The target is an endonuclease from Actinomycetes, possibly a single domain of it.

Target sequence: MSRNRKSAKAAGARMEQAVADYLAWALNDHRVERRHLSGTKDRGDITGILLDGERVVIEVKDTARADISGHLTEARTEAGNDDAVFWAVVQKRHGIGLHSTQAIGQQLVVMTLEQYATILNHGVPLGEEMES

Starting binder sequence: GLEELIRRMEETAQALKDLVERAAPGFEAEVEVYVDPSKPASFKVNPAVHELPLTDENRARLVKLLHAAMRISNRATNEGYPLIGILRIRPRPQ

Every structure and outcome here is a computed prediction; nothing has been measured.

## Variant 1

The changes are Y34→R + H50→V + V63→I. Binder Y34 grazes target M130, H50 rests on target L126, and V63 lies against target G123.

The set is predicted to be neutral, so the start remains the running best. V50 has no stable partner, and R34 and I63 make only glancing contacts. H50's packing may be dispensable, or offset by gains such as a salt bridge from binder K39 to target E129.

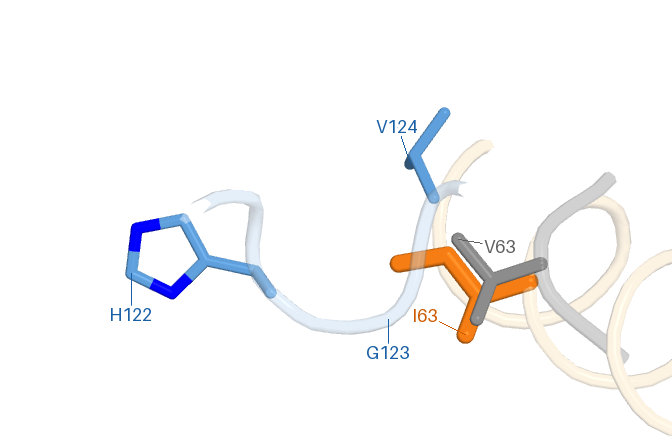
V63→I beside target H122, G123 and V124, with the old side chain gray, the new one orange and target residues blue. Here and below, any dashes link polar atoms that lie close in one sampled model; the text counts only contacts that most of the models share.

## Variant 2

K39→M + M70→S alters a loop lysine that brushes target M130 and a helix 3 methionine lying across target V85 and P125.

Predicted affinity holds about level, and neither change is kept. S70 hardly reaches target V85, and binder V45 loses its backbone hydrogen bond to target G127. The contacts do not explain why this costs so little.

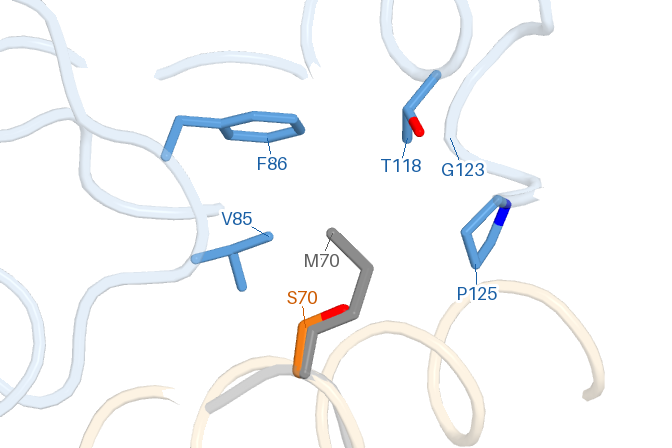
M70→S among target V85, F86, T118, G123 and P125.

## Variant 3

In Y34→R + V45→P, binder Y34 again starts at the edge of target M130. V45, in strand 2, forms backbone hydrogen bonds with target P125 and G127.

The variant ranks about the same and is set aside. Proline, lacking an amide hydrogen, loses the bond to target P125 but keeps the one to G127. Its ring now lies against P125, which may compensate.

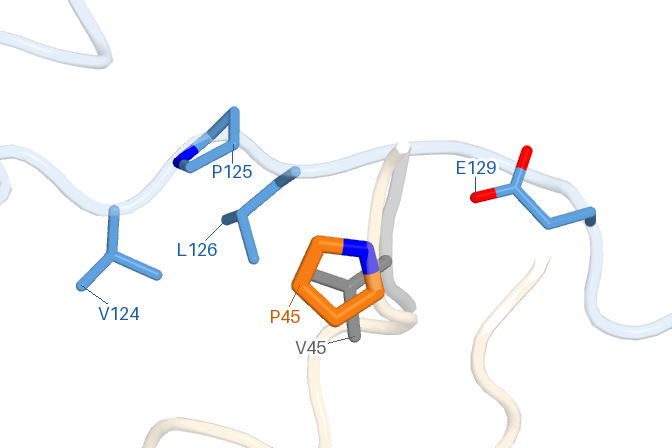
V45→P near target V124, P125, L126 and E129.

## Variant 4

L66→F changes a helix 3 leucine that sits on target V124 and P125.

Predicted affinity rises, making this the running best. F66 touches the same two residues, while binder V45 adds packing with target P125, and M70 with target F86 and T118. Binder H67 lets go of target G123. The larger ring probably covers this nonpolar stretch of loop more fully.

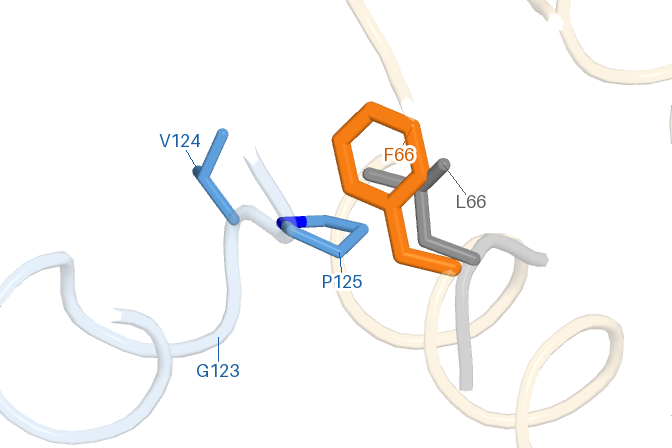
L66→F beside target G123, V124 and P125.

## Variant 5

R71→F replaces a helix 3 arginine that forms a salt bridge with target E54 and leans on target D83 and V85.

The change is predicted to be strongly deleterious and is dropped. The binder can no longer be placed reliably, so new contacts are unknown. A likely cause is that phenylalanine offers this acidic patch neither positive charge nor hydrogen bonds.

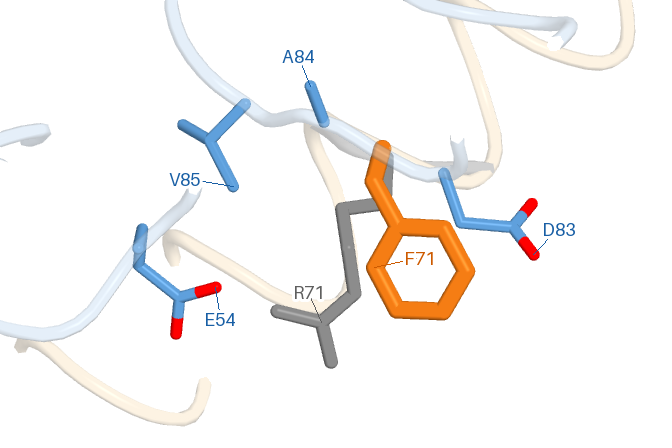
R71→F with target E54, D83, A84 and V85.

## Variant 6

R59→S + F66→V + N74→Q all lie in helix 3. R59 has no lasting contact, and F66 covers target V124 and P125. N74 hydrogen-bonds to target R76 and the backbone of A84 and V85, and touches target W87.

Predicted affinity falls sharply, and the running best stands. Q74 retains only the W87 contact, and V66 reaches only P125. Glutamine may be too long for asparagine's hydrogen bonds and valine too small for the loop, though their effects cannot be separated.

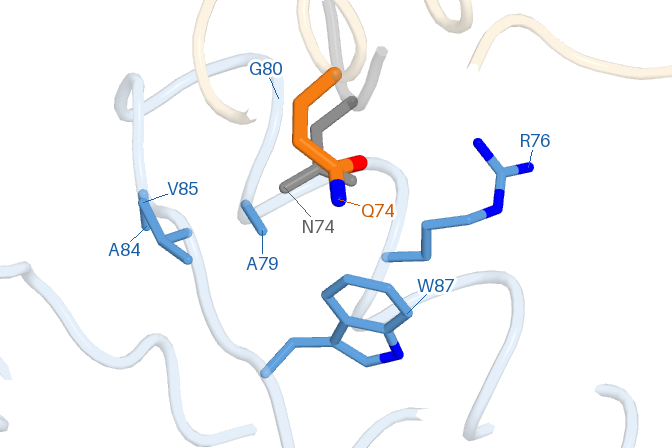
N74→Q among target R76, A84, V85 and W87.

## Variant 7

V63→I + H67→R + N78→A also alters helix 3. V63 touches target G123, H67 rests on target E54 and V85, and N78 hydrogen-bonds to target N81 and the backbone of target T77.

The combination is computed to be favorable, and all three changes carry forward. I63 stays on G123, R67 gains a salt bridge and backbone hydrogen bond with target D52, and A78 nestles against target T77 and G80. Binder R75 adds a salt bridge to target D83. Either the new charge pairs or a closer fit at alanine could be responsible.

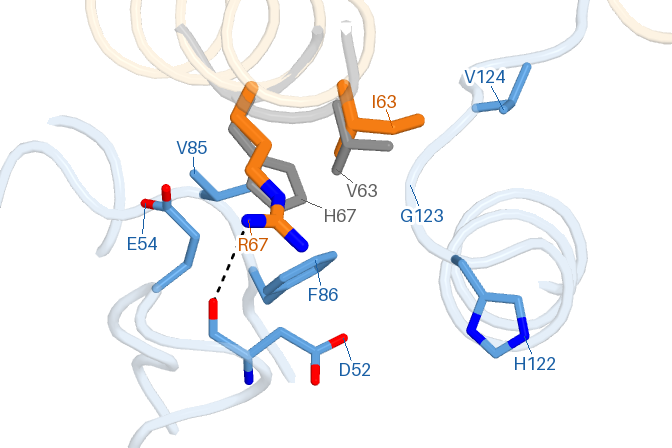
H67→R + V63→I with target D52, E54, V85 and G123.

## Variant 8

F43→L + A78→N changes a strand 2 residue that skims target P125 and the alanine facing target T77 and G80.

This variant is expected to be a much weaker binder and is discarded. L43 still skims P125. N78 regains its hydrogen bond to target N81, but binder V45 loses its hold on target P125, and P47 on target E129. Asparagine may crowd the helix contact, or leucine may support the strand less well.

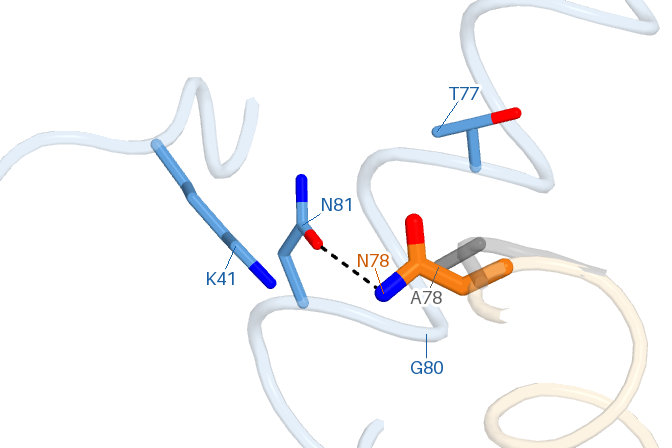
A78→N near target K41, T77, G80 and N81.

## Variant 9

Next comes V49→L + R67→W + R71→P. V49, in helix 2, touches target V124, while R67 and R71 form salt bridges with target D52 and E54, respectively.

The variant ranks lower and is not kept. L49 stays on V124, W67 spreads over target L51, D52, E54, V85, F86 and G123, and P71 meets target D83, A84 and V85. Broader packing apparently cannot replace the salt bridges, and proline may also strain helix 3.

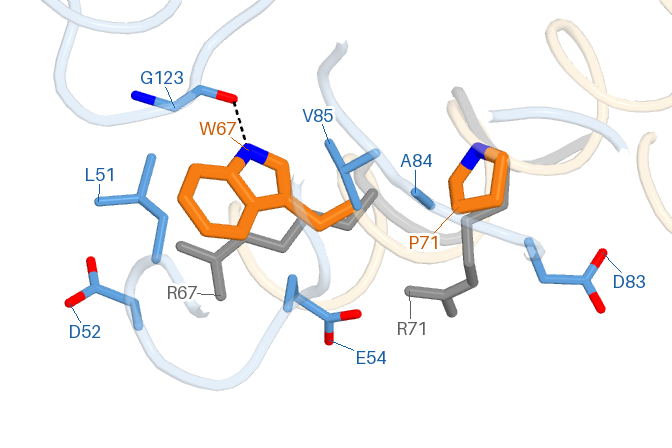
R67→W + R71→P among target L51, D52, E54, D83 and V85.

## Variant 10

In K39→I + T77→S, the loop lysine has no consistent contact. Binder T77, in helix 3, both hydrogen-bonds to and rests against target R76.

The pair is computed to be unfavorable, leaving the running best unchanged. I39 finds no stable partner, and S77 touches R76 without the hydrogen bond. Position 77 is the likelier cause, since serine also offers less surface.

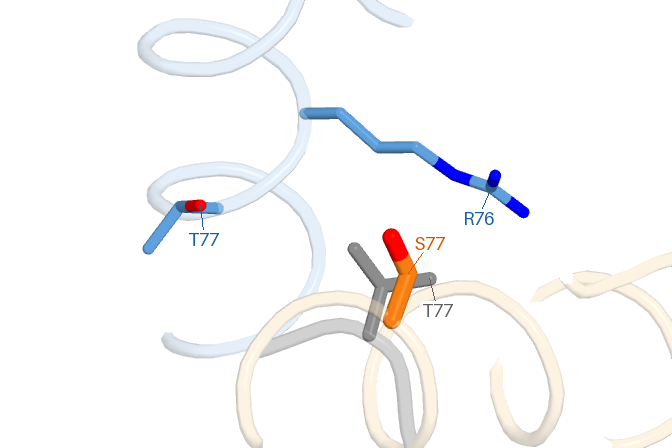
Binder T77→S beside target R76 and T77.

## Variant 11

V45→W + S73→E replaces the valine paired with the backbone of target P125 and G127, and a helix 3 serine hydrogen-bonded to target R76.

Predicted affinity falls, and both changes are dropped. E73 forms a salt bridge with R76, but W45 lies over the target loop without the backbone bonds. Binder K44 also loses its salt bridge to target E114, and A41 its bond to R76. Disturbing strand 2 plausibly outweighs the gain.

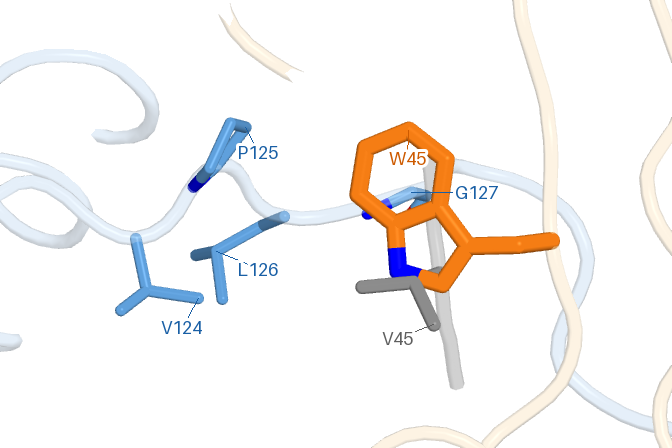
V45→W along target V124, P125, L126 and G127.

## Variant 12

R67→H + T77→F changes the arginine contacting target D52 and E54 and the threonine bonded to target R76.

The pair is predicted to be beneficial and becomes the running best. H67 returns to target E54 and V85, while F77 extends across target T73, R76 and T77. The ring's wider coverage of this target helix probably outweighs the lost polar bonds, although neither change is tested alone.

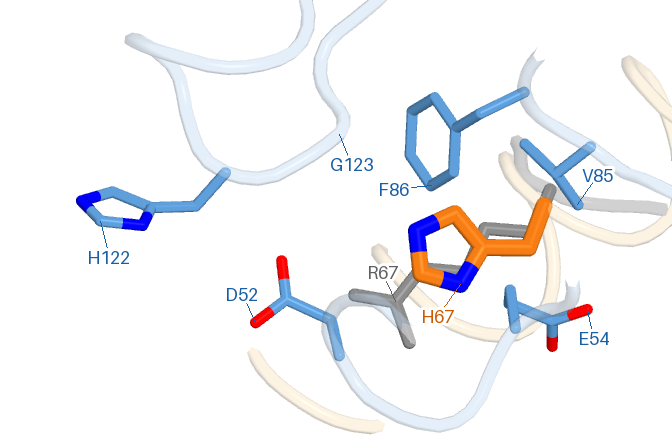
R67→H with target D52, E54, V85 and F86.

## Variant 13

K44→R changes a strand 2 lysine that pairs with target E114 and lies along target L126 and G127.

Predicted affinity is essentially unchanged, so lysine stays. R44 keeps the salt bridge and the G127 contact, suggesting that either positive side chain serves.

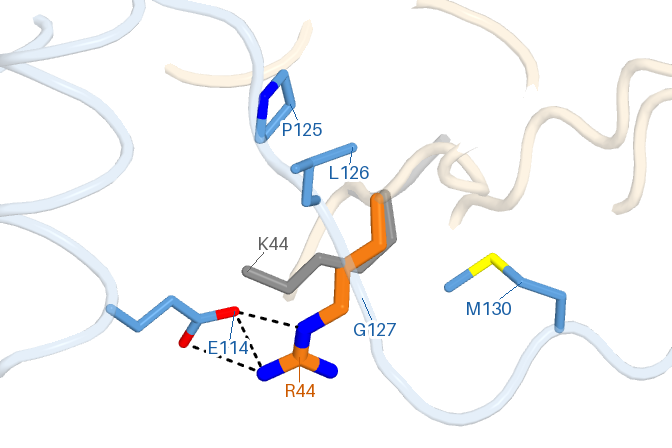
K44→R near target E114, L126 and G127.

## Variant 14

In V45→L + N74→E, the valine pairs with the backbone of target P125 and G127. The asparagine bonds to target R76 and the backbone of A84 and V85.

The variant ranks far lower and is rejected. No dependable binding arrangement emerges. Glutamate is longer than asparagine and cannot donate side-chain hydrogen bonds to backbone carbonyls, a plausible cause, though leucine may contribute.

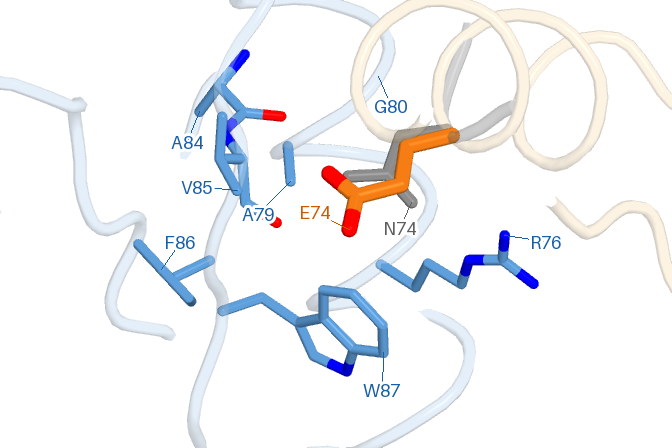
N74→E, overlaid on the earlier design's pose, with target R76, A84, V85 and W87.

## Variant 15

F66→L + F77→H replaces two phenylalanines, the first on target V124 and P125, the second on target T73, R76 and T77.

A weaker binder is expected, so both phenylalanines remain. L66 touches the same partners, and H77 hydrogen-bonds to target T77 and the backbone of T73. Reversing the change in variant 4 could explain the drop, leaving histidine's own effect uncertain.

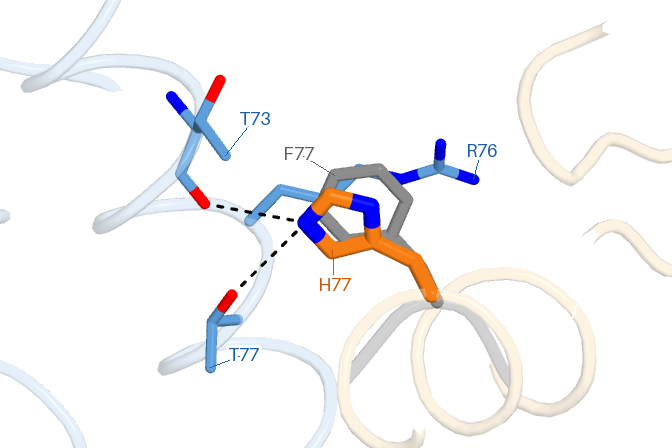
F77→H against target T73, R76 and T77.

## Variant 16

K44→R + V45→S alters neighbors in strand 2. K44 pairs with target E114, and V45 adds packing against target P125 and L126 to its backbone bonds.

The outcome is predicted to be neutral, and the running best holds. R44 preserves the salt bridge, and S45 keeps both backbone bonds without the packing. Valine's side chain therefore seems to contribute little.

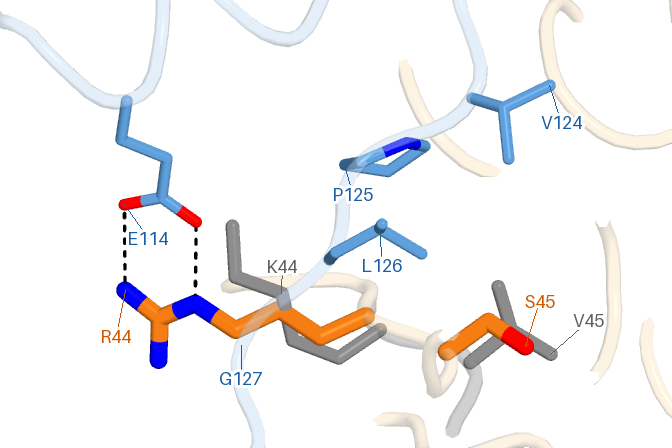
K44→R + V45→S with target E114, P125, L126 and G127.

## Variant 17

S73→K + A78→K changes the serine bonded to target R76 and the alanine against target T77 and G80.

The pair is computed to be highly unfavorable and is not adopted. K73 puts positive charge beside R76, which loses its hydrogen bond to binder N74. K78 keeps alanine's partners and bonds to target N81. Charge repulsion is a likely cause, perhaps with crowding at position 78.

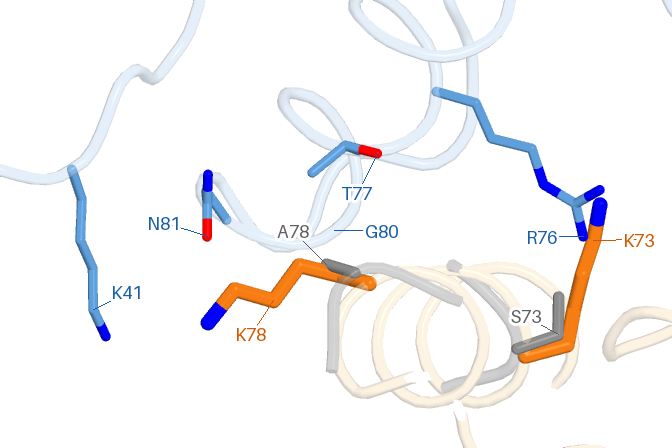
S73→K + A78→K near target R76, T77, G80 and N81.

## The overall best

Variant 12 is the overall best, with predicted affinity far above the start and a confidently modelled interface. It carries V63→I + L66→F + T77→F + N78→A.

Final sequence: GLEELIRRMEETAQALKDLVERAAPGFEAEVEVYVDPSKPASFKVNPAVHELPLTDENRARLIKLFHAAMRISNRAFAEGYPLIGILRIRPRPQ

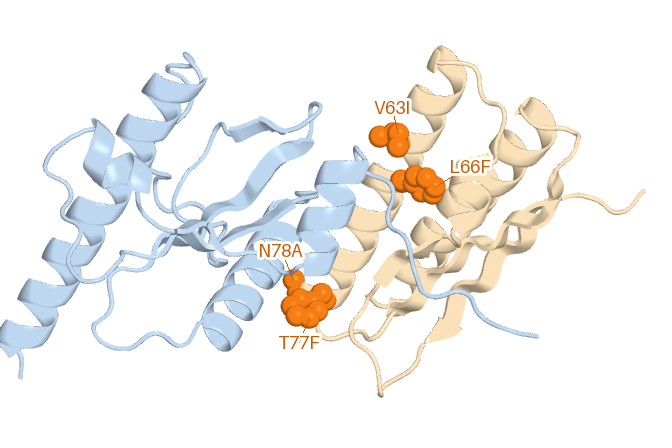
The final complex, with the target pale blue, the binder pale orange and side chains that differ from the start as orange spheres.

## What the target wants

The predictions favor an interface carried by binder helix 3 and strand 2. Single changes support phenylalanine at 66, over target V124 and P125, and arginine at 71, beside target E54. Combined changes suggest asparagine at 74 for bonding to the target backbone, phenylalanine at 77 for covering the target helix, serine at 73 beside target R76, and a small residue at 78 facing target G80. Histidine and arginine both appear acceptable at 67.

On strand 2, the predictions favor a positive residue at 44 for target E114 and a compact residue at 45 that preserves backbone pairing with the target loop. They argue against removing the charge at 71, lengthening 74, shrinking 66, adding bulk at 45 or 78, and placing positive charge next to target R76.